# Shaping a nanobody against YjcF

YjcF is a putative N-acetyltransferase from Alphaproteobacteria. The site addressed here is mostly helix and loop, with a hydrophobic patch amid acidic and polar side chains.

Target sequence: MPRPVISEATEISDLDACFSVRFDVFCIEQKVNQNAEFDGLDDYCRHYLATLDSVEIGTARVRPLDKRVVKIERVAVTRTHRNSGIGRRLVSRALDDARKRGYSTAFLNSQVHACPFYEKLGFLTETRIFSEEGIPHRGMRKTL

Starting nanobody: EVQLVESGGGLVQAGGSLRLSCVASGITIRNYMLAWYRQPPGNERDWVATITGSNEYYADSVKGRFTVSRDNAKNTLYLQMNSLEPEDTATYYCWDIRNQIWGQGTLVTVSS

Computed backbone of the complex, before any changes:
Amino acid sequence: MPRPVISEATEISDLDACFSVRFDVFCIEQKVNQNAEFDGLDDYCRHYLATLDSVEIGTARVRPLDKRVVKIERVAVTRTHRNSGIGRRLVSRALDDARKRGYSTAFLNSQVHACPFYEKLGFLTETRIFSEEGIPHRGMRKTL
Amino acid sequence: EVQLVESGGGLVQAGGSLRLSCVASGITIRNYMLAWYRQPPGNERDWVATITGSNEYYADSVKGRFTVSRDNAKNTLYLQMNSLEPEDTATYYCWDIRNQIWGQGTLVTVSS
């Protein structure tokens, strides 16, 4: 059976694929405001893409906060491909690359329902629940 | 530099049809995410439709009446508007969400 490919998106077409997954999952499915989802910061971030048979099925964004800390953001897998390990592979690849680049800490704001997913990846809850775009979240952190 | 130029607006009777064009330069639109928005007189811009590499998405108010499409050879995004209603009167904009670039807009007026 074909396996999904996880890669860093560096070509314009790969970046557009990342954005298409985010639009589908966050804007259409989750009803996040489009101007909040696409916040003008993507040019300062690294992007990761999951594809199956050249079809985009998942993405993650990594934003440097300073020399030692990165933020993992915009983790999304299309509905039909969830629960098959793609999200884990995306985040694990992003964390591995951040560690190799010399970052010591990864941070993210997880939707509350997704906290167990990040806990299995070694993230620890850091903050109380807060609302972001009408959805409850928690801050989580991992030493790299 | 990215530029988007809309055209095709005009005056049309309710029930009529109109096709808007948005010619892009500075990007290749193949598989590129692009959107149509509209601004009714005295109101904020409202989302109309988005086309991605794989899918098309529509606001509920235009589903079944409007179709977004692209012509890669002409580097042009289209909005086909059928069964127009006076409430569709607005300035229509195309939007490059990636670069946060708007076109100048084209006015559509639907008369009763």

The target's Phe19, Phe23, Ile28 and Phe38 form the patch, while its Asp16, Asp24, Asp43 and Glu56 supply negative charge. Numbering runs sequentially along each chain, not by an antibody scheme. All structures and effects on binding were computed rather than measured. Each round mutated the working design, meaning the best one so far.

## Round 1: Tyr32→Gly, Tyr57→Phe, Arg98→Ser

For this variant, binding was expected to be far weaker than the starting nanobody's. Binder positions 32 and 98 lost their contacts with the target's Asp16 and Phe19, respectively. In CDR2, Phe57 still lay against target Phe23, Asp24 and Ile28, but lacked the hydroxyl to hydrogen-bond to Asp24.

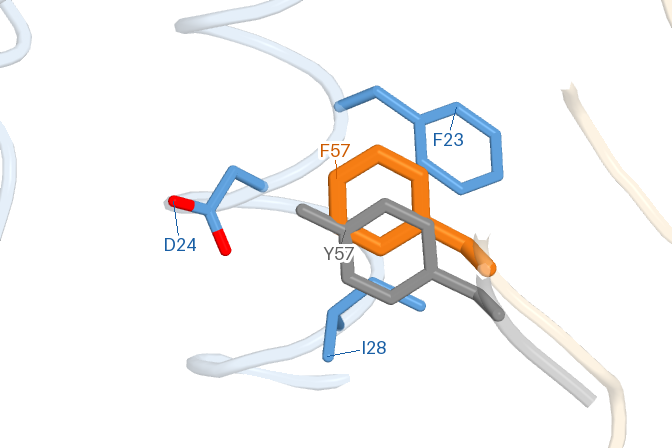
Tyr57→Phe, with the old side chain gray, the new one orange, and target Phe23, Asp24 and Ile28 blue. Each close-up shows one of several predicted models, with close polar atoms joined by dashes; the description keeps to bonds found in a majority of the models.

## Round 2: Thr50→Trp, Tyr57→Ile, Arg98→Gly

These mutations sharply worsened predicted binding. The complex could not be modelled reliably, leaving the new contacts unknown. The binder's Thr50 had rested against target Phe23, where a bulky tryptophan may not fit, though losing Tyr57's ring or Arg98's side chain could also have mattered.

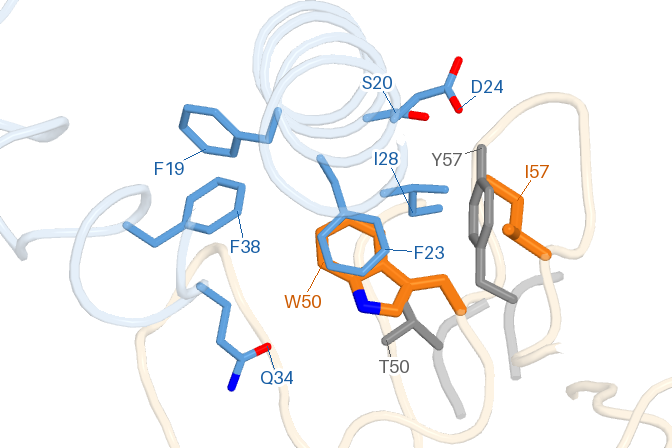
Tyr57→Ile and Thr50→Trp, with target residues including Phe23, Asp24 and Ile28.

## Round 3: Arg30→Ser, Tyr32→His, Gln100→Asn

With these installed, the nanobody was predicted to be an inferior binder. In CDR1, position 30 had no lasting contact either way, and His32 only grazed target Asp16. In CDR3, Asn100 lost glutamine's hydrogen bond to the backbone of target Phe38, plausibly because it is one carbon shorter.

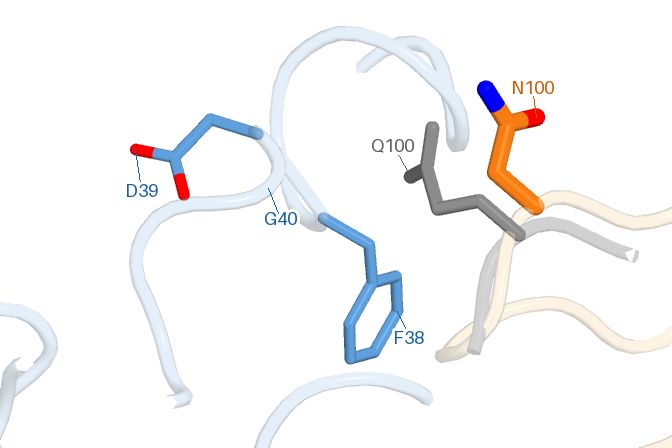
Gln100→Asn beside target Phe38, Asp39 and Gly40.

## Round 4: Tyr32→His, Thr52→Ser, Ser54→Ala

The modelled complex held together less tightly than the working design's. Packing gave way to hydrogen bonds, from the binder's His32 backbone to target Asp16 and from its Ser52 to target Ser20. Ala54, having no hydroxyl, lost CDR2's bond to target Glu56. The new bonds apparently did not repay the losses.

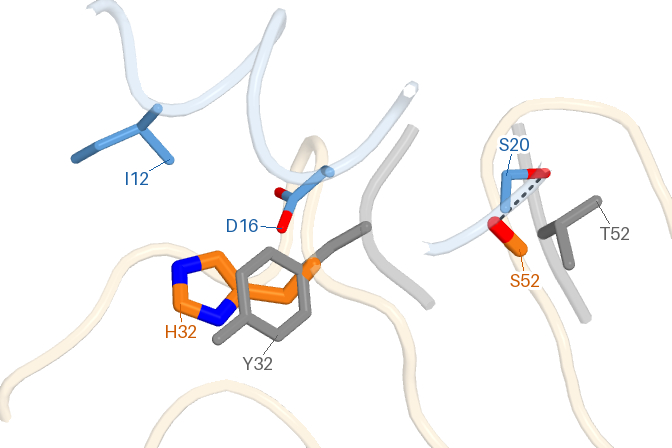
Thr52→Ser and Tyr32→His with target Ile12, Asp16 and Ser20.

## Round 5: Thr50→Ile, Tyr57→Glu, Ile97→Val

Expected binding for this variant fell far below the working design's. No trustworthy placement emerged, so any explanation is tentative. The binder's Glu57 would replace an aromatic ring with a negative charge near target Asp24, and its Val97 would offer less surface to target Phe38.

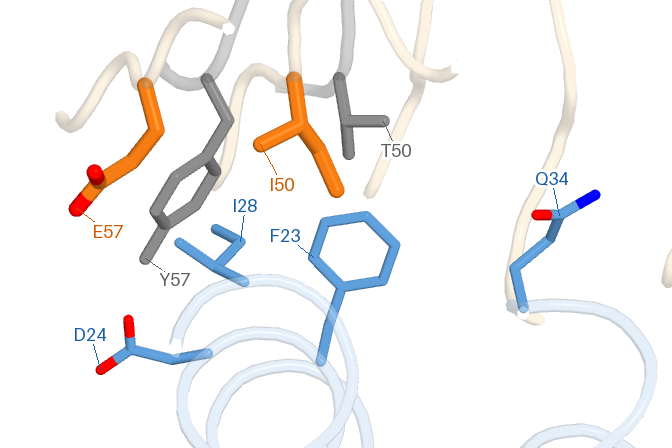
Tyr57→Glu and Thr50→Ile with target Phe23, Asp24, Ile28 and Gln34.

## Round 6: Thr52→Asn, Ser54→Asp, Tyr57→Phe

The computed consequence of these CDR2 mutations was weaker binding. Where threonine had simply leaned on target Ser20, Asn52 hydrogen-bonded to it and to the backbone of target Asp16. However, binder positions 54 and 57 lost their bonds to target Glu56 and Asp24, which may have outweighed that gain.

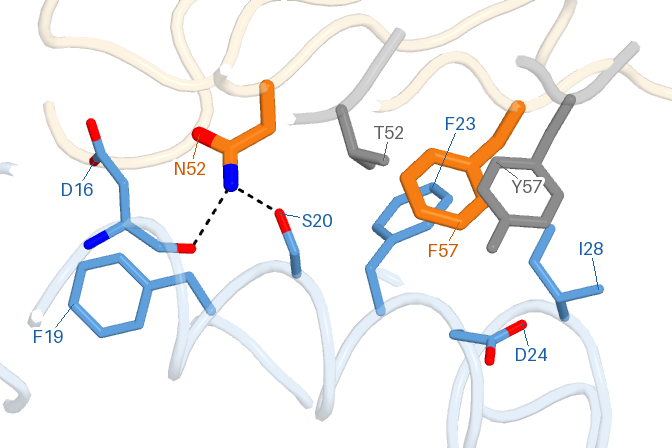
Tyr57→Phe and Thr52→Asn, with target residues including Asp16, Ser20 and Asp24.

## Round 7: Leu34→Met, Thr52→Asn, Asn55→Lys, Ile97→Leu

With these in place, the nanobody was predicted to be a superior binder, and it became the working design. Its Asn52 again bonded to target Ser20 and the Asp16 backbone. Lys55 turned an idle CDR2 position into a salt bridge with target Glu56, a plausible benefit even though the binder's Ser54 let go of that residue.

The binder's Leu97 kept isoleucine's contact with target Phe38, and its Met34 stayed off the interface. Elsewhere, its Tyr57 slipped off target Ile28, while its Trp95 and Gln100 gained packing against target Gln34 and Asp39. No single mutation can be credited.

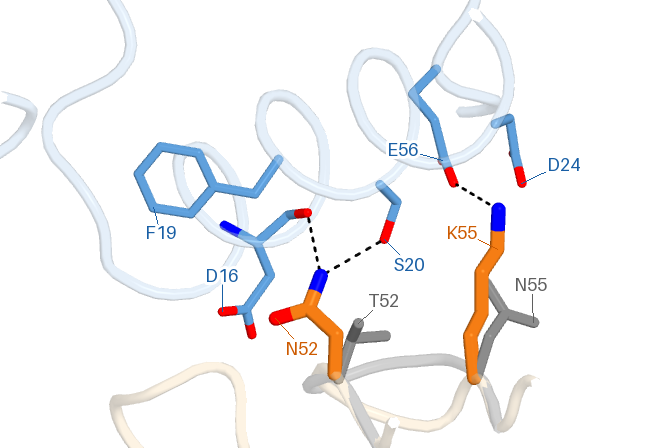
Thr52→Asn and Asn55→Lys near target Asp16, Ser20 and Glu56, with the old binder laid onto the new pose.

## Round 8: Arg30→Ser, Tyr57→Gly, Arg98→Lys

This complex was modelled as far less tight than the working design's. Gly57 left the binder scarcely touching target Phe23 and unbonded to Asp24. Removing the arginines cost salt bridges to target Asp16 and Asp43. The whole nanobody shifted, with position 98 moving from target Phe19 to Ile12 and Asp16, and framework Trp47 leaving target Phe23 and Ile28.

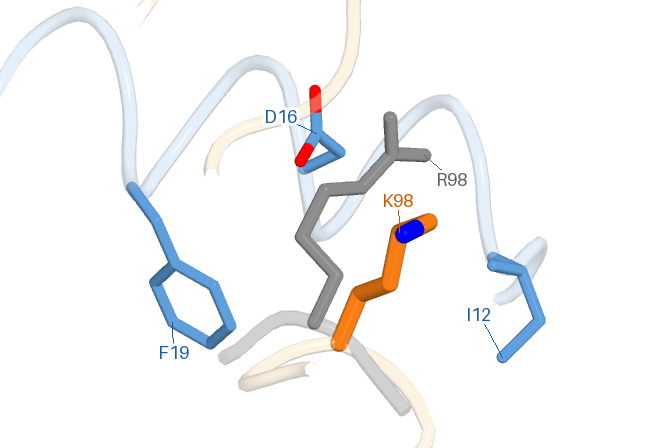
Arg98→Lys with target Ile12, Asp16 and Phe19, the old binder superimposed on the new pose.

## Round 9: Gly53→Ala, Leu97→Tyr, Asn99→His

For this variant, binding was expected to be about on par with the working design, which was retained. The binder's Tyr97 reached beyond target Phe38 to Phe23 and Gln34, hydrogen-bonding to the latter. Its Ala53 backbone bonded to target Asp16, while position 99 still only brushed target Asp43. Losses elsewhere, including the binder's Lys55 salt bridge, may have cancelled these gains.

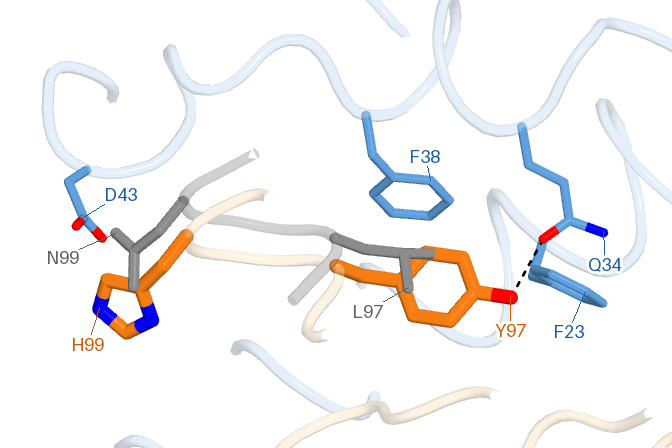
Leu97→Tyr and Asn99→His with target Phe23, Gln34, Phe38 and Asp43.

## Round 10: Met33→Pro, Asn52→Thr, Lys55→Arg, Gln100→Asn

Predicted binding worsened greatly with this set. In CDR1, Pro33 touched target Phe19 in place of methionine's partners, Phe23 and Phe38. The binder's Thr52 and Asn100 lost bonds to the target backbone at Asp16 and Phe38, and its Tyr57 lost the bond to target Asp24. Its Arg55 preserved the bridge to target Glu56, making that mutation a less likely culprit.

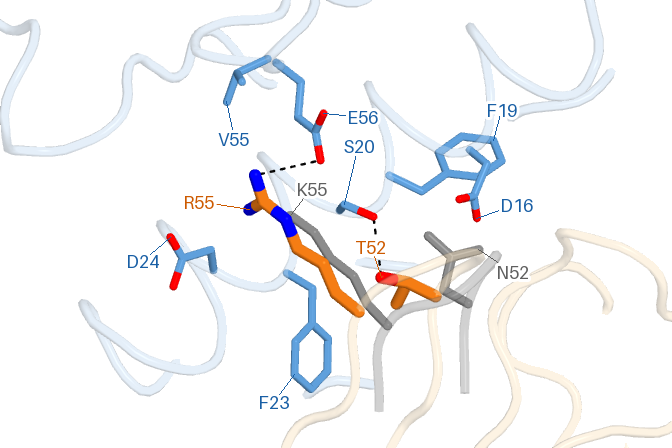
Asn52→Thr and Lys55→Arg, with target residues including Asp16, Ser20 and Glu56.

## Round 11: Lys55→His, Trp95→Gln, Leu97→Phe, Gln100→Trp

Carrying these mutations, the nanobody was predicted to be a much poorer binder. Its His55 exchanged the salt bridge to target Glu56 for a hydrogen bond, and its Trp100 lost the bond to the target's Phe38 backbone. Also in CDR3, Gln95 traded packing for a hydrogen bond to target Asn35, and Phe97 spread onto target Phe23 and Gln34, evidently without rescuing the combination.

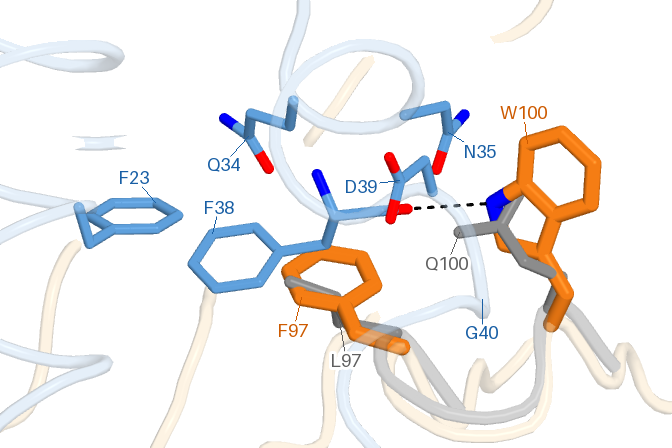
Gln100→Trp and Leu97→Phe, with target residues including Phe23, Phe38 and Asp39.

## Round 12: Met33→Tyr, Tyr57→Lys, Leu97→Phe, Asn99→Ser

The target was computed to bind this variant far less tightly than the working design. There was no dependable structure to explain why. Binder positions 33, 57 and 97 had together covered target Phe23 and Phe38, so reshaping them all may have spoiled the fit.

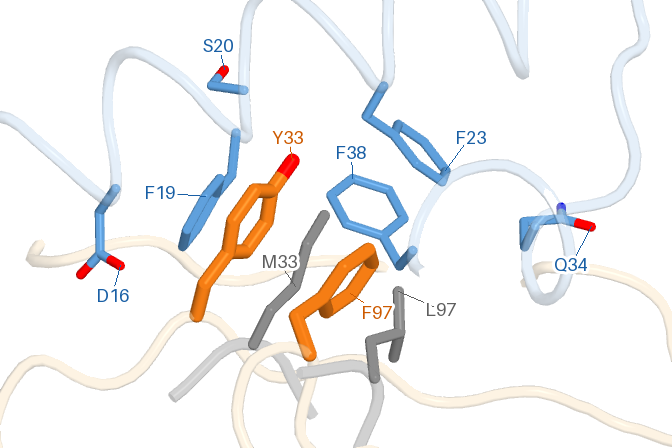
Met33→Tyr and Leu97→Phe, with target residues including Phe19, Phe23 and Phe38.

## Round 13: Asn31→Arg, Tyr57→Trp, Asn99→Lys

For this variant, binding was expected to be stronger, and all three mutations were carried forward. The binder's Trp57 lay across target Ser20, Phe23, Asp24 and Ile28, covering more than tyrosine had while keeping the Asp24 hydrogen bond. Tryptophan can do both because its broad ring includes an NH donor.

In CDR3, Lys99 turned a glancing contact with target Asp43 into a salt bridge. In CDR1, Arg31 rested against target Ile12, as asparagine had.

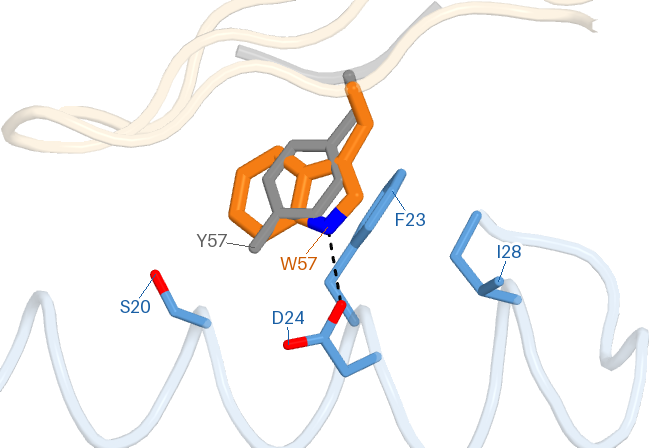
Tyr57→Trp with target Ser20, Phe23, Asp24 and Ile28.

## Round 14: Met33→Leu, Thr50→Asp, Asn52→Thr

The computed effect here was a steep loss of binding. The variant's placement was too uncertain to assign contacts. In the working design, Met33 touched target Phe19, Phe23 and Phe38, and Thr50 touched that same Phe23. Burying aspartate's charge there would probably be costly, though the other mutations may have contributed.

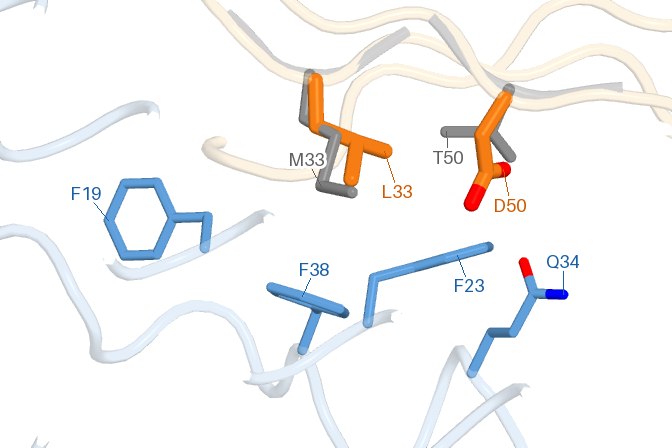
Met33→Leu and Thr50→Asp near target Phe19, Phe23 and Phe38, with the variant laid onto the earlier design's pose.

## Round 15: Arg30→Asp, Thr50→Tyr, Trp57→Tyr, Leu97→Glu

With these installed, the nanobody was predicted to be a far inferior binder. Again, no reliable arrangement was found. The mutations added negative charge facing an acidic site, including where the binder's Leu97 had met target Phe23 and Phe38. A large ring at binder position 50 may also have caused crowding.

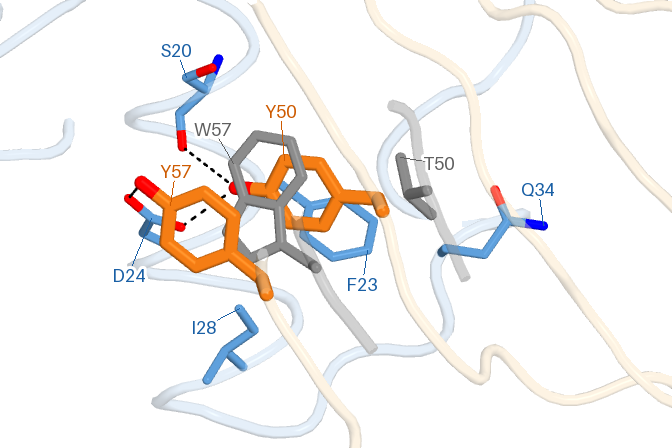
Trp57→Tyr and Thr50→Tyr, with target residues including Phe23, Asp24 and Ile28.

## Round 16: Thr28→Ile, Ser54→Asp, Trp95→Gln

The modelled complex bound more tightly, and this variant became the working design. Binder positions 28 and 54 made no lasting contact before or after. In CDR3, Gln95 hydrogen-bonded to target Asn35, pairing amide with amide where tryptophan had only packed.

The binder's Tyr32 and Tyr37 gained bonds to target Asp43 and Asn35, and its Leu97 reached target Gln34, although its Gln100 lost some contacts. The smaller Gln95 may have let neighbours settle, but it also appeared in round 11, so it did not guarantee improvement.

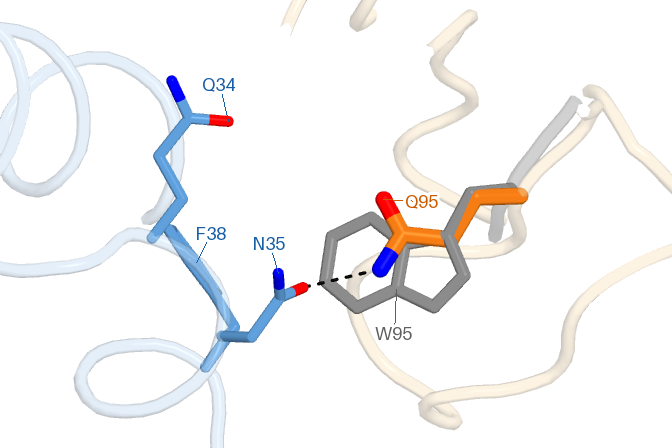
Trp95→Gln with target Gln34, Asn35 and Phe38.

## Round 17: Gly53→Asn, Trp57→Tyr, Leu97→Ile

For this variant, expected binding was far weaker than the working design's. The binder's Asn53, like glycine, hardly met target Asp16. Its Tyr57 kept the bond to target Asp24 but lost Ser20, and its Ile97 held target Phe38 but lost Phe23 and Gln34. Hydrogen bonds to target Asp43 and Gly40 also vanished, suggesting that even conservative swaps can loosen the wider fit.

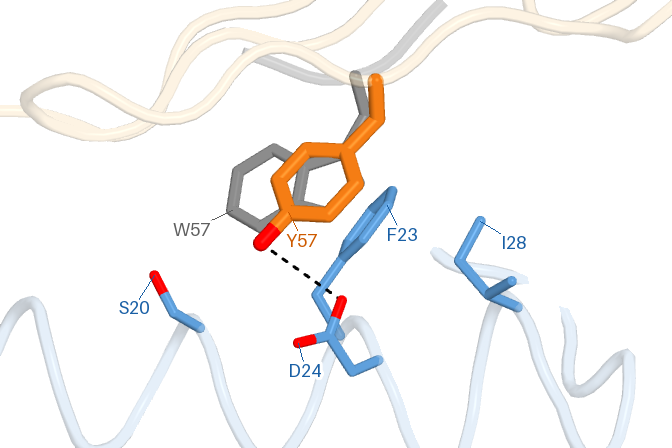
Trp57→Tyr with target Ser20, Phe23, Asp24 and Ile28.

## Round 18: Met33→Leu, Thr50→Leu, Gly53→Tyr

These mutations made predicted binding much worse. The binder's branched Leu33 retained target Phe19 but missed Phe23 and Phe38, perhaps lacking methionine's flexible reach. Its Leu50 still met target Phe23 and its Tyr53 settled against target Asp16, but hydrogen bonds elsewhere to target Asn35, Gly40 and Asp43 were lost.

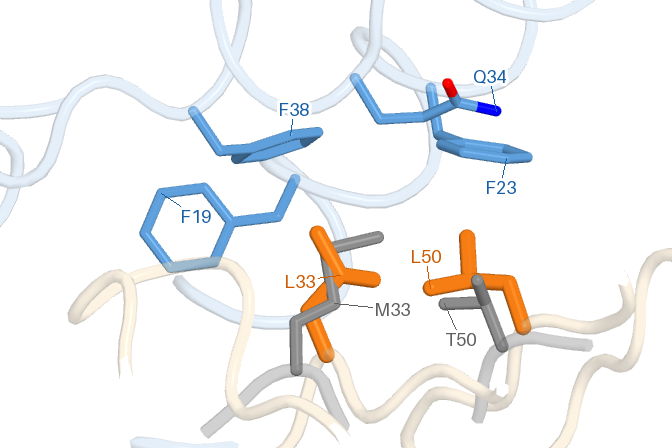
Met33→Leu and Thr50→Leu with target Phe19, Phe23, Gln34 and Phe38.

## The resulting nanobody

The best design came from round 16 and combined the mutations of rounds 7, 13 and 16. It was predicted to bind far better than the start, with a confidently modelled interface.

Final sequence: EVQLVESGGGLVQAGGSLRLSCVASGIIIRRYMMAWYRQPPGNERDWVATINGDKEWYADSVKGRFTVSRDNAKNTLYLQMNSLEPEDTATYYCQDLRKQIWGQGTLVTVSS

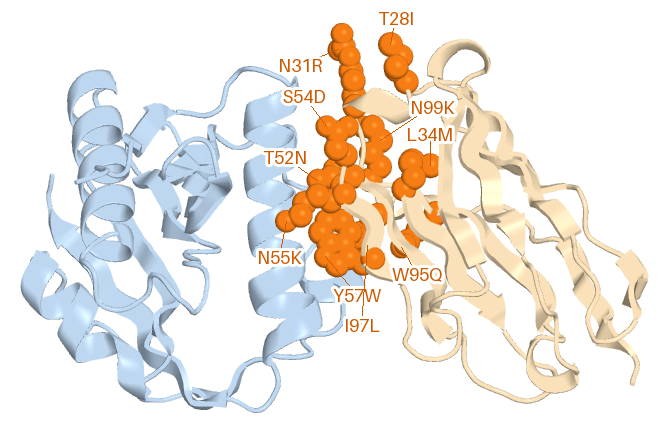
The whole final complex, with the target pale blue, the binder pale orange and side chains that differ from the start as orange spheres.

## What YjcF wants from a binder

The predictions favor close hydrophobic cover over the target's phenylalanines: on the binder, a flexible Met33, framework Trp47, a small Thr50 and Leu97, where tyrosine also seemed tolerated. At binder position 57, they favor a broad aromatic ring that can donate a hydrogen bond to target Asp24.

Around that core, they favor positive charge, with the binder's Lys55 facing target Asp24 and Glu56, its Arg98 and Lys99 facing target Asp43, and its Arg30 facing target Asp16. Amides suit the polar spots: binder Asn52 for target Ser20 and the Asp16 backbone, and binder Gln95 and Gln100 for target Asn35, with Gln100 also reaching the target's Phe38 backbone.

Because mutations came in groups, each preference is an inference. Still, the predictions argue against acidic residues over the hydrophobic patch and against removing the ring or donor at binder position 57. Every variant that replaced the binder's Met33, Thr50, Arg98 or Gln100 was predicted to bind less well, so those are best left alone.